# Designing a minibinder against a COQ10 START domain protein

The target is the coenzyme Q-binding protein COQ10 START domain-containing protein from Hahellaceae.

Target sequence: MIGSGLSTNTLCRAAFTLGLIGTVARGANASEPGDAIHFETFDMPDSAVKAVRIEAVIEAPVSAVMAVFADVQQYPQWVHNCSRAELVSTKGFYDFTAYQISDMPWPVTDRDMVLKFRTEETATGGFHVELINQSRALPSTDNIRVSAAQGFYHFEPLSASSTLLKSEQHFDPSGNIPVWLMNQLLKDIPVRSVIGMRKLAQAPGYRSRTFKRDARGRIVGWTDSPPL

Starting binder: MSEEDREEDRQAEKFVTRSLQELGDDPDAQEELAEIIYGEGLDERAMERFIRFLRLYLEENPIRGGDELLERLEAYLEEIRQ

Folding the sequences together gives this model.
């Protein structure tokens, strides 16, 4: 339901207008201006694992943010606890599948996942990215394969140099994990990943990237970042 | 002591401390912790590390059922050693 007929804009606006967003935002920002990442959890029907909702401003153009998001091989640099990531398949900017390993603290067995990212452009020049579990697309490994995963990222340009990120995510890591660790990871992974994305999107290798479009206006890549 | 050993000790201490703080005297939670440890398939060295920090925690923070939990995991370590 999240990514289709009601659109993420509707769900994100509803989450925005709940008093909880304001409360979470204030709590998240209590000690450090400019580091605001709005984080909250909510219950999912038929799951003991909570979903997360996150919102942040990234001071980078949406094209730079999308370049970071699309660069699967660099996920270990910004996706928290990601030790390895590989592109499994791609149909280009709008549809690609990634394999990634999420390191777990001792003694818990590491997790891996196969996620398809399917992207649609918004009317305002933003992007809605649906996360779709593809757990059966690759053979099993010695890691525990995440078998239930869903969510979205919504990236909306606020200006030529800033992007609003909104996301809702639900991952069931499978297997036995202590509740305290589950709760820590539910916050740490998405929050620290946003911090990492923010840093990379502002870096010289990404900040100057703009979309390369074909004759029909479809995104087919980025222009290379200049040395300066 | 290697840097890897120090990191593993830090992780083990954290895992034990946080898990025992959460489960306290609750026997169902203590059983769940044991099942998690069994399911991870730890080798002898990892089980010795876990048990060392569990014993240290229980010496400072006695809990009802803690001695029984420790004895169960020590017995499991002996099974691994076979």
């Amino acid at each position: 339901m999240i990514g289709s007929g009601l659109s993420t804009n509707t769900l994100c606006r509803a989450a925005f207008t709940l008093g909880l967003i304001g409360t979470v935002a204030r709590g998240a920002n209590a000690s450090e201006p400019g580091d605001a990442i709005h984080f909250e959890t909510f219950d999912m029907p038929d799951s003991a694992v909570k979903a997360v909702r996150i919102e942040a401003v990234i001071e980078a153009p949406v094209s730079a943010v999308m370049a970071v998001f699309a660069d699967v091989q660099q996920y270990p640099q910004w996706v928290h606890n990601c030790s390895r990531a590989e592109l499994v398949s791609t149909k280009g900017f709008y549809d690609f599948t990634a394999y990634q390993i999420s390191d777990m603290p001792w003694p818990v067995t590491d997790r891996d996942m196969v996620l398809k990212f399917r992207t649609e452009e918004t009317a305002t020049g933003g992007f809605h990215v649906e996360l779709i579990n593809q757990s059966r697309a690759l053979p099993s490994t010695d890691n525990i394969r995440v078998s239930a995963a869903q969510g979205f990222y919504h990236f909306e340009p606020l200006s030529a140099s800033s992007t609003l990120l909104k996301s809702e995510q639900h991952f069931d890591p499978s297997g036995n994990i202590p509740v305290w660790l589950m709760n820590q990871l539910l916050k740490d992974i998405p929050v620290r990943s946003v911090i990492g994305m923010r840093k990379l999107a502002q870096a010289p290798g990404y900040r100057s990237r703009t979309f390369k479009r074909d004759a029909r206006g479809r995104i087919v890549g980025w222009t290379d970042s200049p040395p300066l | 002591m290697s840097e890897e050993d120090r990191e593993e000790d830090r992780q083990a201490e954290k895992f034990v401390t946080r898990s025992l703080q959460e489960l306290g005297d609750d026997p169902d939670a203590q059983e769940e912790l044991a099942e998690i440890i069994y399911g991870e398939g730890l080798d002898e060295r990892a089980m010795e590390r876990f048990i060392r920090f569990l014993r240290l925690y229980l010496e400072e923070n006695p809990i009802r059922g803690g001695d029984e939990l420790l004895e169960r995991l020590e017995a499991y370590l002996e099974e691994i050693r076979q």

All structures and outcomes here are computed predictions, with no measured affinity behind them.

## Contacts around the target's Trp106 and Pro107

The first trial changes isoleucine 37 to leucine in helix 2 of the binder, and the swap is predicted to be harmful. Both side chains only graze the target's Pro107, so the contacts do not explain the loss. The starting design remains the parent, the best design so far, on which each trial is built and against which it is judged.

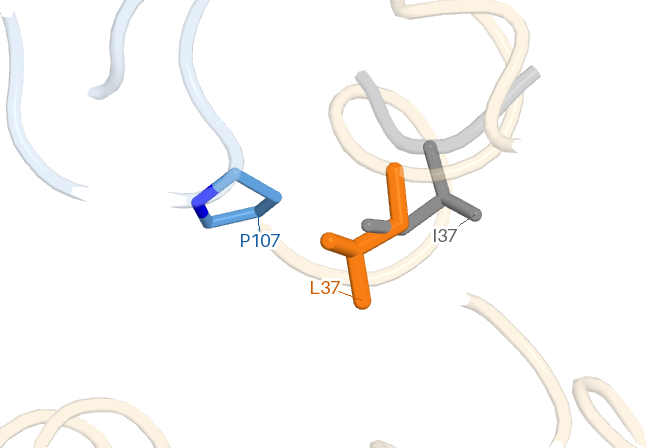
Isoleucine 37 to leucine beside the target's Pro107, with the old side chain gray, the new one orange and target residues blue. Dashes in these pictures mark polar contacts in a single prediction; the text counts only contacts that most of the models share.

With phenylalanine 50 to valine, in helix 3, the modelled interface deteriorates. Valine still meets the target's Trp106, but the binder's Phe15 loses contact with the target's Trp180. The larger ring may help hold the binder in a position that reaches both tryptophans.

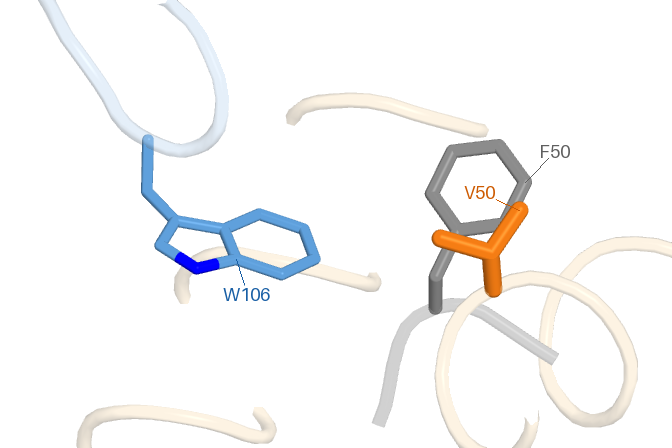
Phenylalanine 50 to valine, with the target's Trp106.

Glutamine 11 to tryptophan, in helix 1, is predicted to be strongly deleterious. Glutamine lies against the target's Trp106, whereas the variant has no reliable placement on the target. A rigid double ring is probably too bulky here.

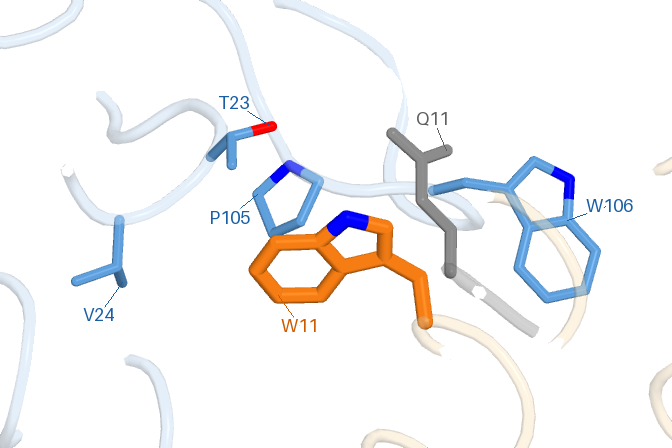
Glutamine 11 to tryptophan, with the target's Thr23, Val24, Pro105 and Trp106.

## The helix 2 edge and the Trp180 flank

Changing glutamate 40 to phenylalanine, in helix 2, is predicted to be harmful. Glutamate rests against the target's Pro107 and Val108 and hydrogen-bonds to both the backbone and side chain of Thr109. Phenylalanine keeps the packing and reaches the target's Asn176, but cannot form those bonds, which the added nonpolar contact apparently fails to replace.

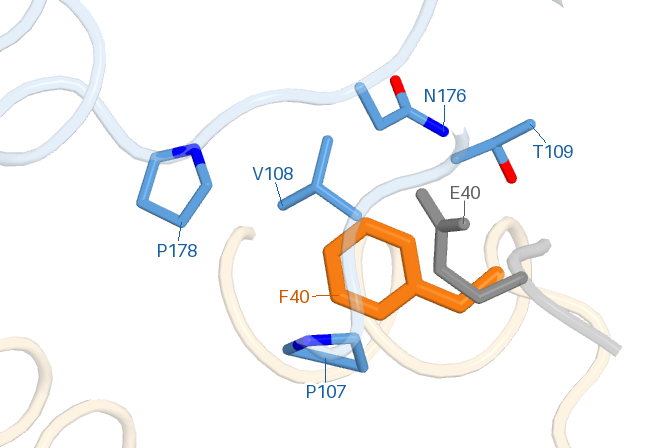
Glutamate 40 to phenylalanine, with the target's Pro107, Val108, Thr109, Asn176 and Pro178.

The next trial combines glutamine 11 to methionine, alanine 12 to leucine and arginine 18 to methionine, and the modelled interface deteriorates sharply. In the parent, the first two of these helix 1 residues contact the target's Trp106, while Arg18 lies on its Trp180 and hydrogen-bonds to its Gln184. The variant finds no dependable binding position. Crowding at residue 12 or loss of the arginine's bond could contribute, but the swaps cannot be separated.

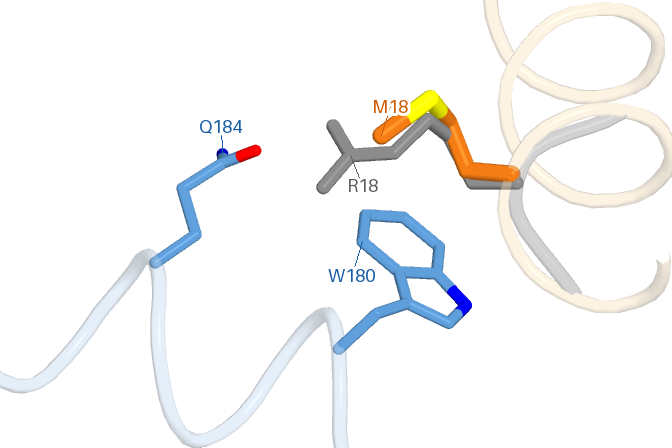
Arginine 18 to methionine near the target's Trp180 and Gln184, with the variant laid onto the parent's pose.

Isoleucine 36 to histidine, in helix 2, is predicted to be very harmful. Isoleucine fits against the target's Asn176 and Pro178, but with histidine the docking becomes uncertain. A flat, polar ring is likely a poor substitute for a branched hydrocarbon against proline.

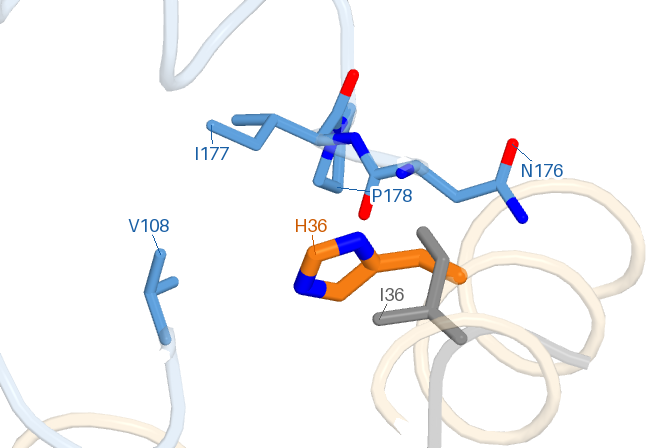
Isoleucine 36 to histidine, with the target's Val108, Asn176, Ile177 and Pro178.

Together, glutamate 22 to threonine, alanine 46 to leucine and phenylalanine 50 to histidine are predicted to be strongly deleterious. The parent's Glu22, in helix 1, contacts the target's Val179 and Trp180 and bonds to the latter's backbone. In helix 3, Ala46 brushes the target's Trp106 and Phe50 leans on it. The variant cannot be placed with confidence, and with both ends of the site altered, no single swap can be blamed.

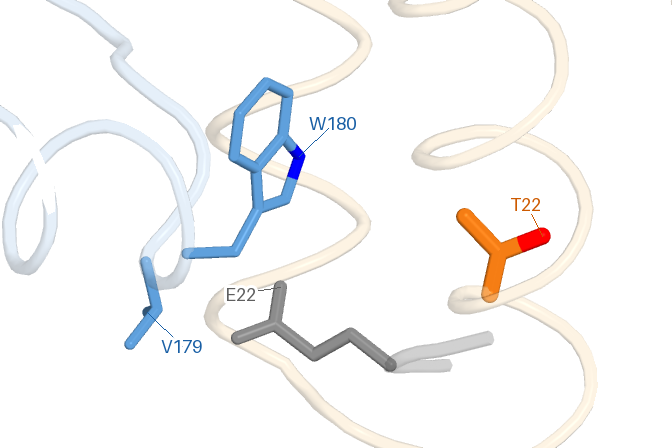
Glutamate 22 to threonine near the target's Val179 and Trp180, with the variant laid onto the parent's pose.

## Helix 1 and the residues behind the interface

When the binder changes from glutamine 11 to lysine, the modelled interface improves. Lysine contacts the target's Trp106, as glutamine does. Its slender, flexible chain may lie along the ring where tryptophan cannot, and its positive charge could favor the aromatic face, though the contacts do not establish this. The variant becomes the parent.

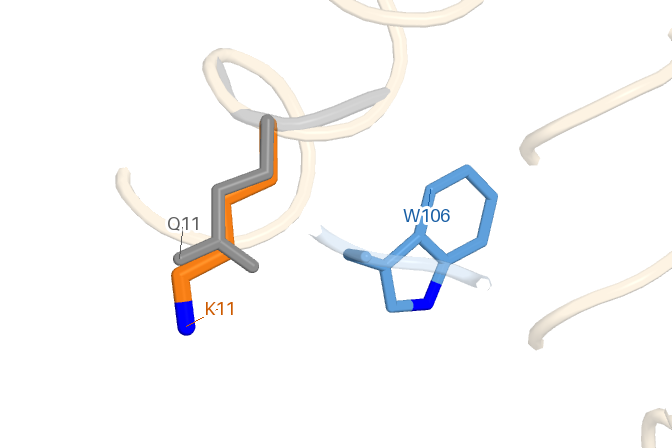
Glutamine 11 to lysine beside the target's Trp106, with the old binder laid onto the new pose.

Leucine 54 to alanine, in helix 3, is predicted to be beneficial. Neither residue has a stable contact with the target, yet the binder's Phe15 now also reaches the target's Val108. Removing bulk may let the helices settle differently. This swap is carried forward with Lys11.

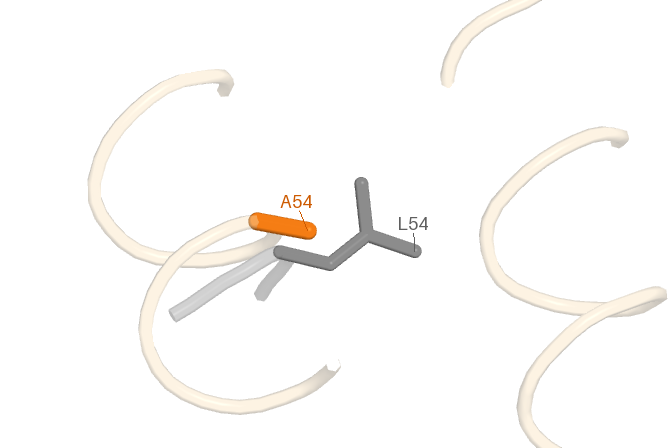
Leucine 54 to alanine, with no target residue close enough to be drawn.

Glutamate 40 to glutamine is predicted to be neutral. The amide keeps the packing on the target's Pro107 and Val108 and the bond to its Thr109 backbone, while trading the Thr109 side-chain bond for one to the Asn176 backbone. Hydrogen bonding therefore seems to matter more here than charge. The parent is unchanged.

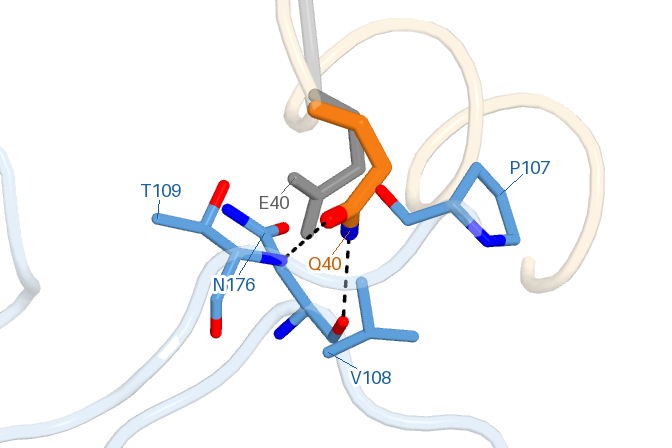
Glutamate 40 to glutamine, with the target's Pro107, Val108, Thr109 and Asn176.

A trial joining glutamate 8 to isoleucine, glutamate 22 to tyrosine and glutamate 40 to aspartate is predicted to be very harmful. In the parent, Glu8 of helix 1 skims the target's Trp106, Glu22 contacts its Trp180, and Glu40 bonds to its Thr109. No convincing arrangement emerges for the variant. Aspartate may be too short to keep those bonds, but either of the other swaps could be responsible.

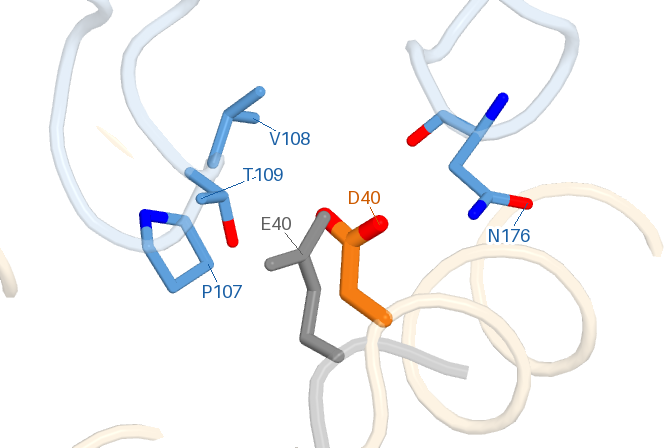
Glutamate 40 to aspartate, with the target's Pro107, Val108, Thr109 and Asn176.

With leucine 23 to isoleucine, glutamate 40 to glutamine and leucine 69 to phenylalanine, the modelled interface improves. Binder residues 23, in helix 1, and 69, in helix 4, make no lasting target contact before or after. Gln40 gives up the target's Val108 and the Thr109 side chain, but stays on Pro107 and bonds to the backbones of Thr109 and Asn176. The backbone of the binder's Gly39 also gains a bond to Asn176. Since Gln40 alone is predicted to be neutral, the gain probably involves one or both of the other swaps, perhaps through repacking within the binder. All three enter the parent.

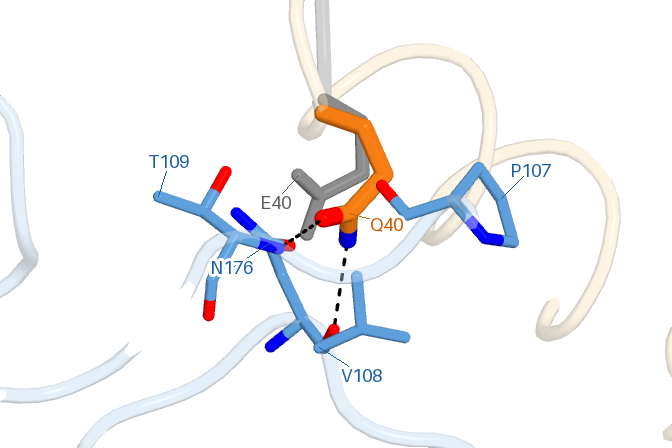
Glutamate 40 to glutamine in the combined variant, with the target's Pro107, Val108, Thr109 and Asn176.

## The margins of the Trp106 and Pro178 contacts

Glutamate 8 to lysine is predicted to be strongly deleterious. Only a faint contact with the target's Trp106 disappears, which hardly explains so large an effect. Placing a positive charge one helical turn from the binder's Lys11 may remove an attraction and introduce repulsion.

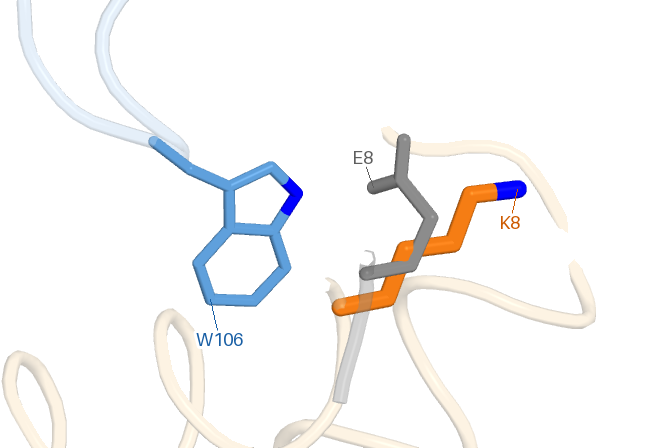
Glutamate 8 to lysine, with the target's Trp106.

Isoleucine 36 to valine is predicted to be harmless, though it brings no gain and is not kept. Both residues contact the target's Asn176, Ile177 and Pro178, and with valine the binder's Leu33 also reaches Pro178. Unlike histidine, valine preserves the branched, nonpolar character that this surface seems to prefer.

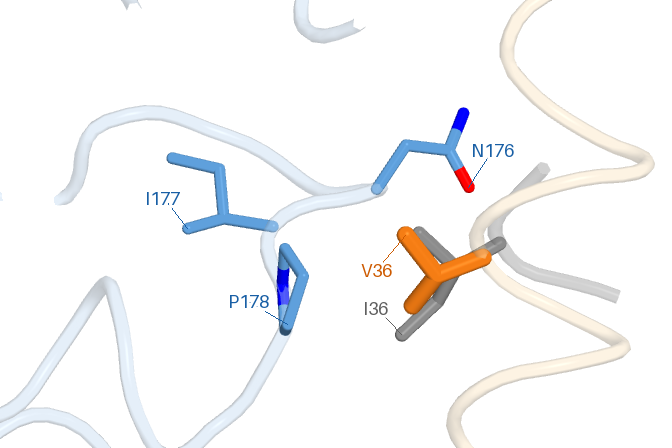
Isoleucine 36 to valine, with the target's Asn176, Ile177 and Pro178.

Under alanine 46 to leucine, now tried alone, the modelled interface deteriorates severely. Alanine sits at the fringe of the target's Trp106, and with leucine the binder has no credible docking position. The light contact probably marks a tight space with little room to fill.

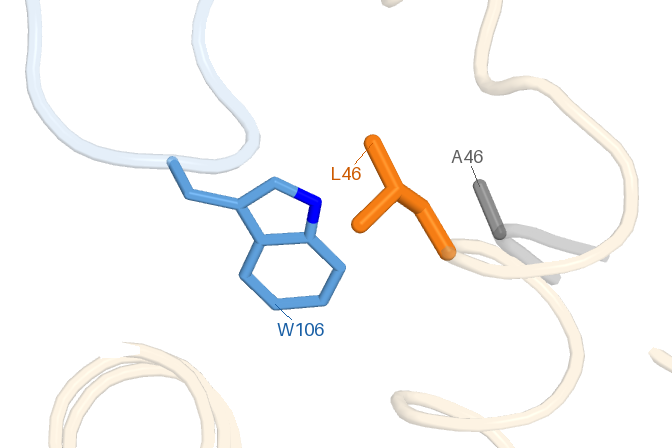
Alanine 46 to leucine, with the target's Trp106.

Alanine 12 to valine is predicted to be very harmful. Valine still touches the target's Trp106, but the binder's loop residue Leu42 shifts from the target's Pro107 to Trp106. The binder's Phe15 and Ile36 also lose the target's Val108 and Ile177, respectively. The extra methyl groups appear to act as a wedge, disturbing contacts well beyond their own.

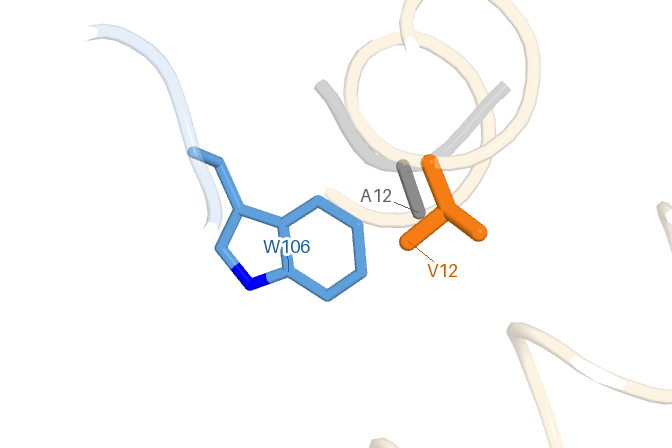
Alanine 12 to valine, with the target's Trp106.

## The interface as a whole

The best design carries glutamine 11 to lysine, leucine 23 to isoleucine, glutamate 40 to glutamine, leucine 54 to alanine and leucine 69 to phenylalanine. Its modelled interface is confidently predicted and greatly improved over the start.

Final binder: MSEEDREEDRKAEKFVTRSLQEIGDDPDAQEELAEIIYGQGLDERAMERFIRFARLYLEENPIRGGDEFLERLEAYLEEIRQ

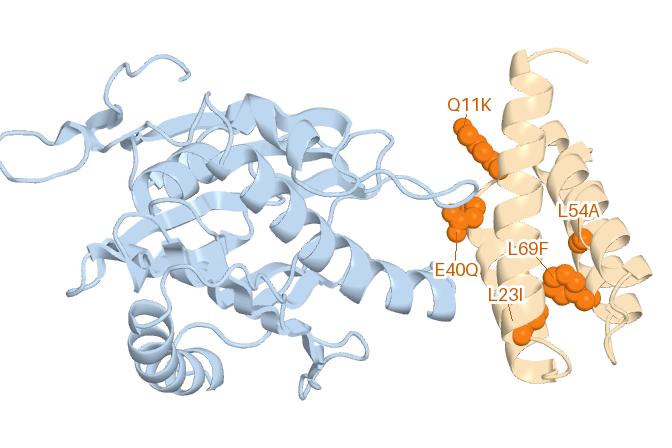
The final complex, with the target pale blue, the binder pale orange and side chains that differ from the start as orange spheres.

The predictions favor a binder that closely surrounds the target's Trp106, with small alanines at 12 and 46, a flexible lysine at 11 and phenylalanine at 50. The binder's Phe15, never itself swapped, spans the target's Trp106, Pro107, Val108, Pro178 and Trp180, while its Leu42 covers Pro107. Against the target's Trp180, the design retains Glu22, a hydrogen-bonding Ser19, and Arg18, which also bonds to the target's Gln184. None of these three is tested alone.

Along helix 2, the predictions favor isoleucine or valine at 36, facing the target's Asn176 to Pro178, and glutamate or glutamine at 40, able to bond to its Thr109 backbone. Binder positions without direct contact, such as 54, also appear worth varying. The changes to avoid are added bulk at 12 or 46, tryptophan at 11, histidine at 36, phenylalanine at 40, valine at 50, leucine at 37, and lysine at 8 alongside Lys11.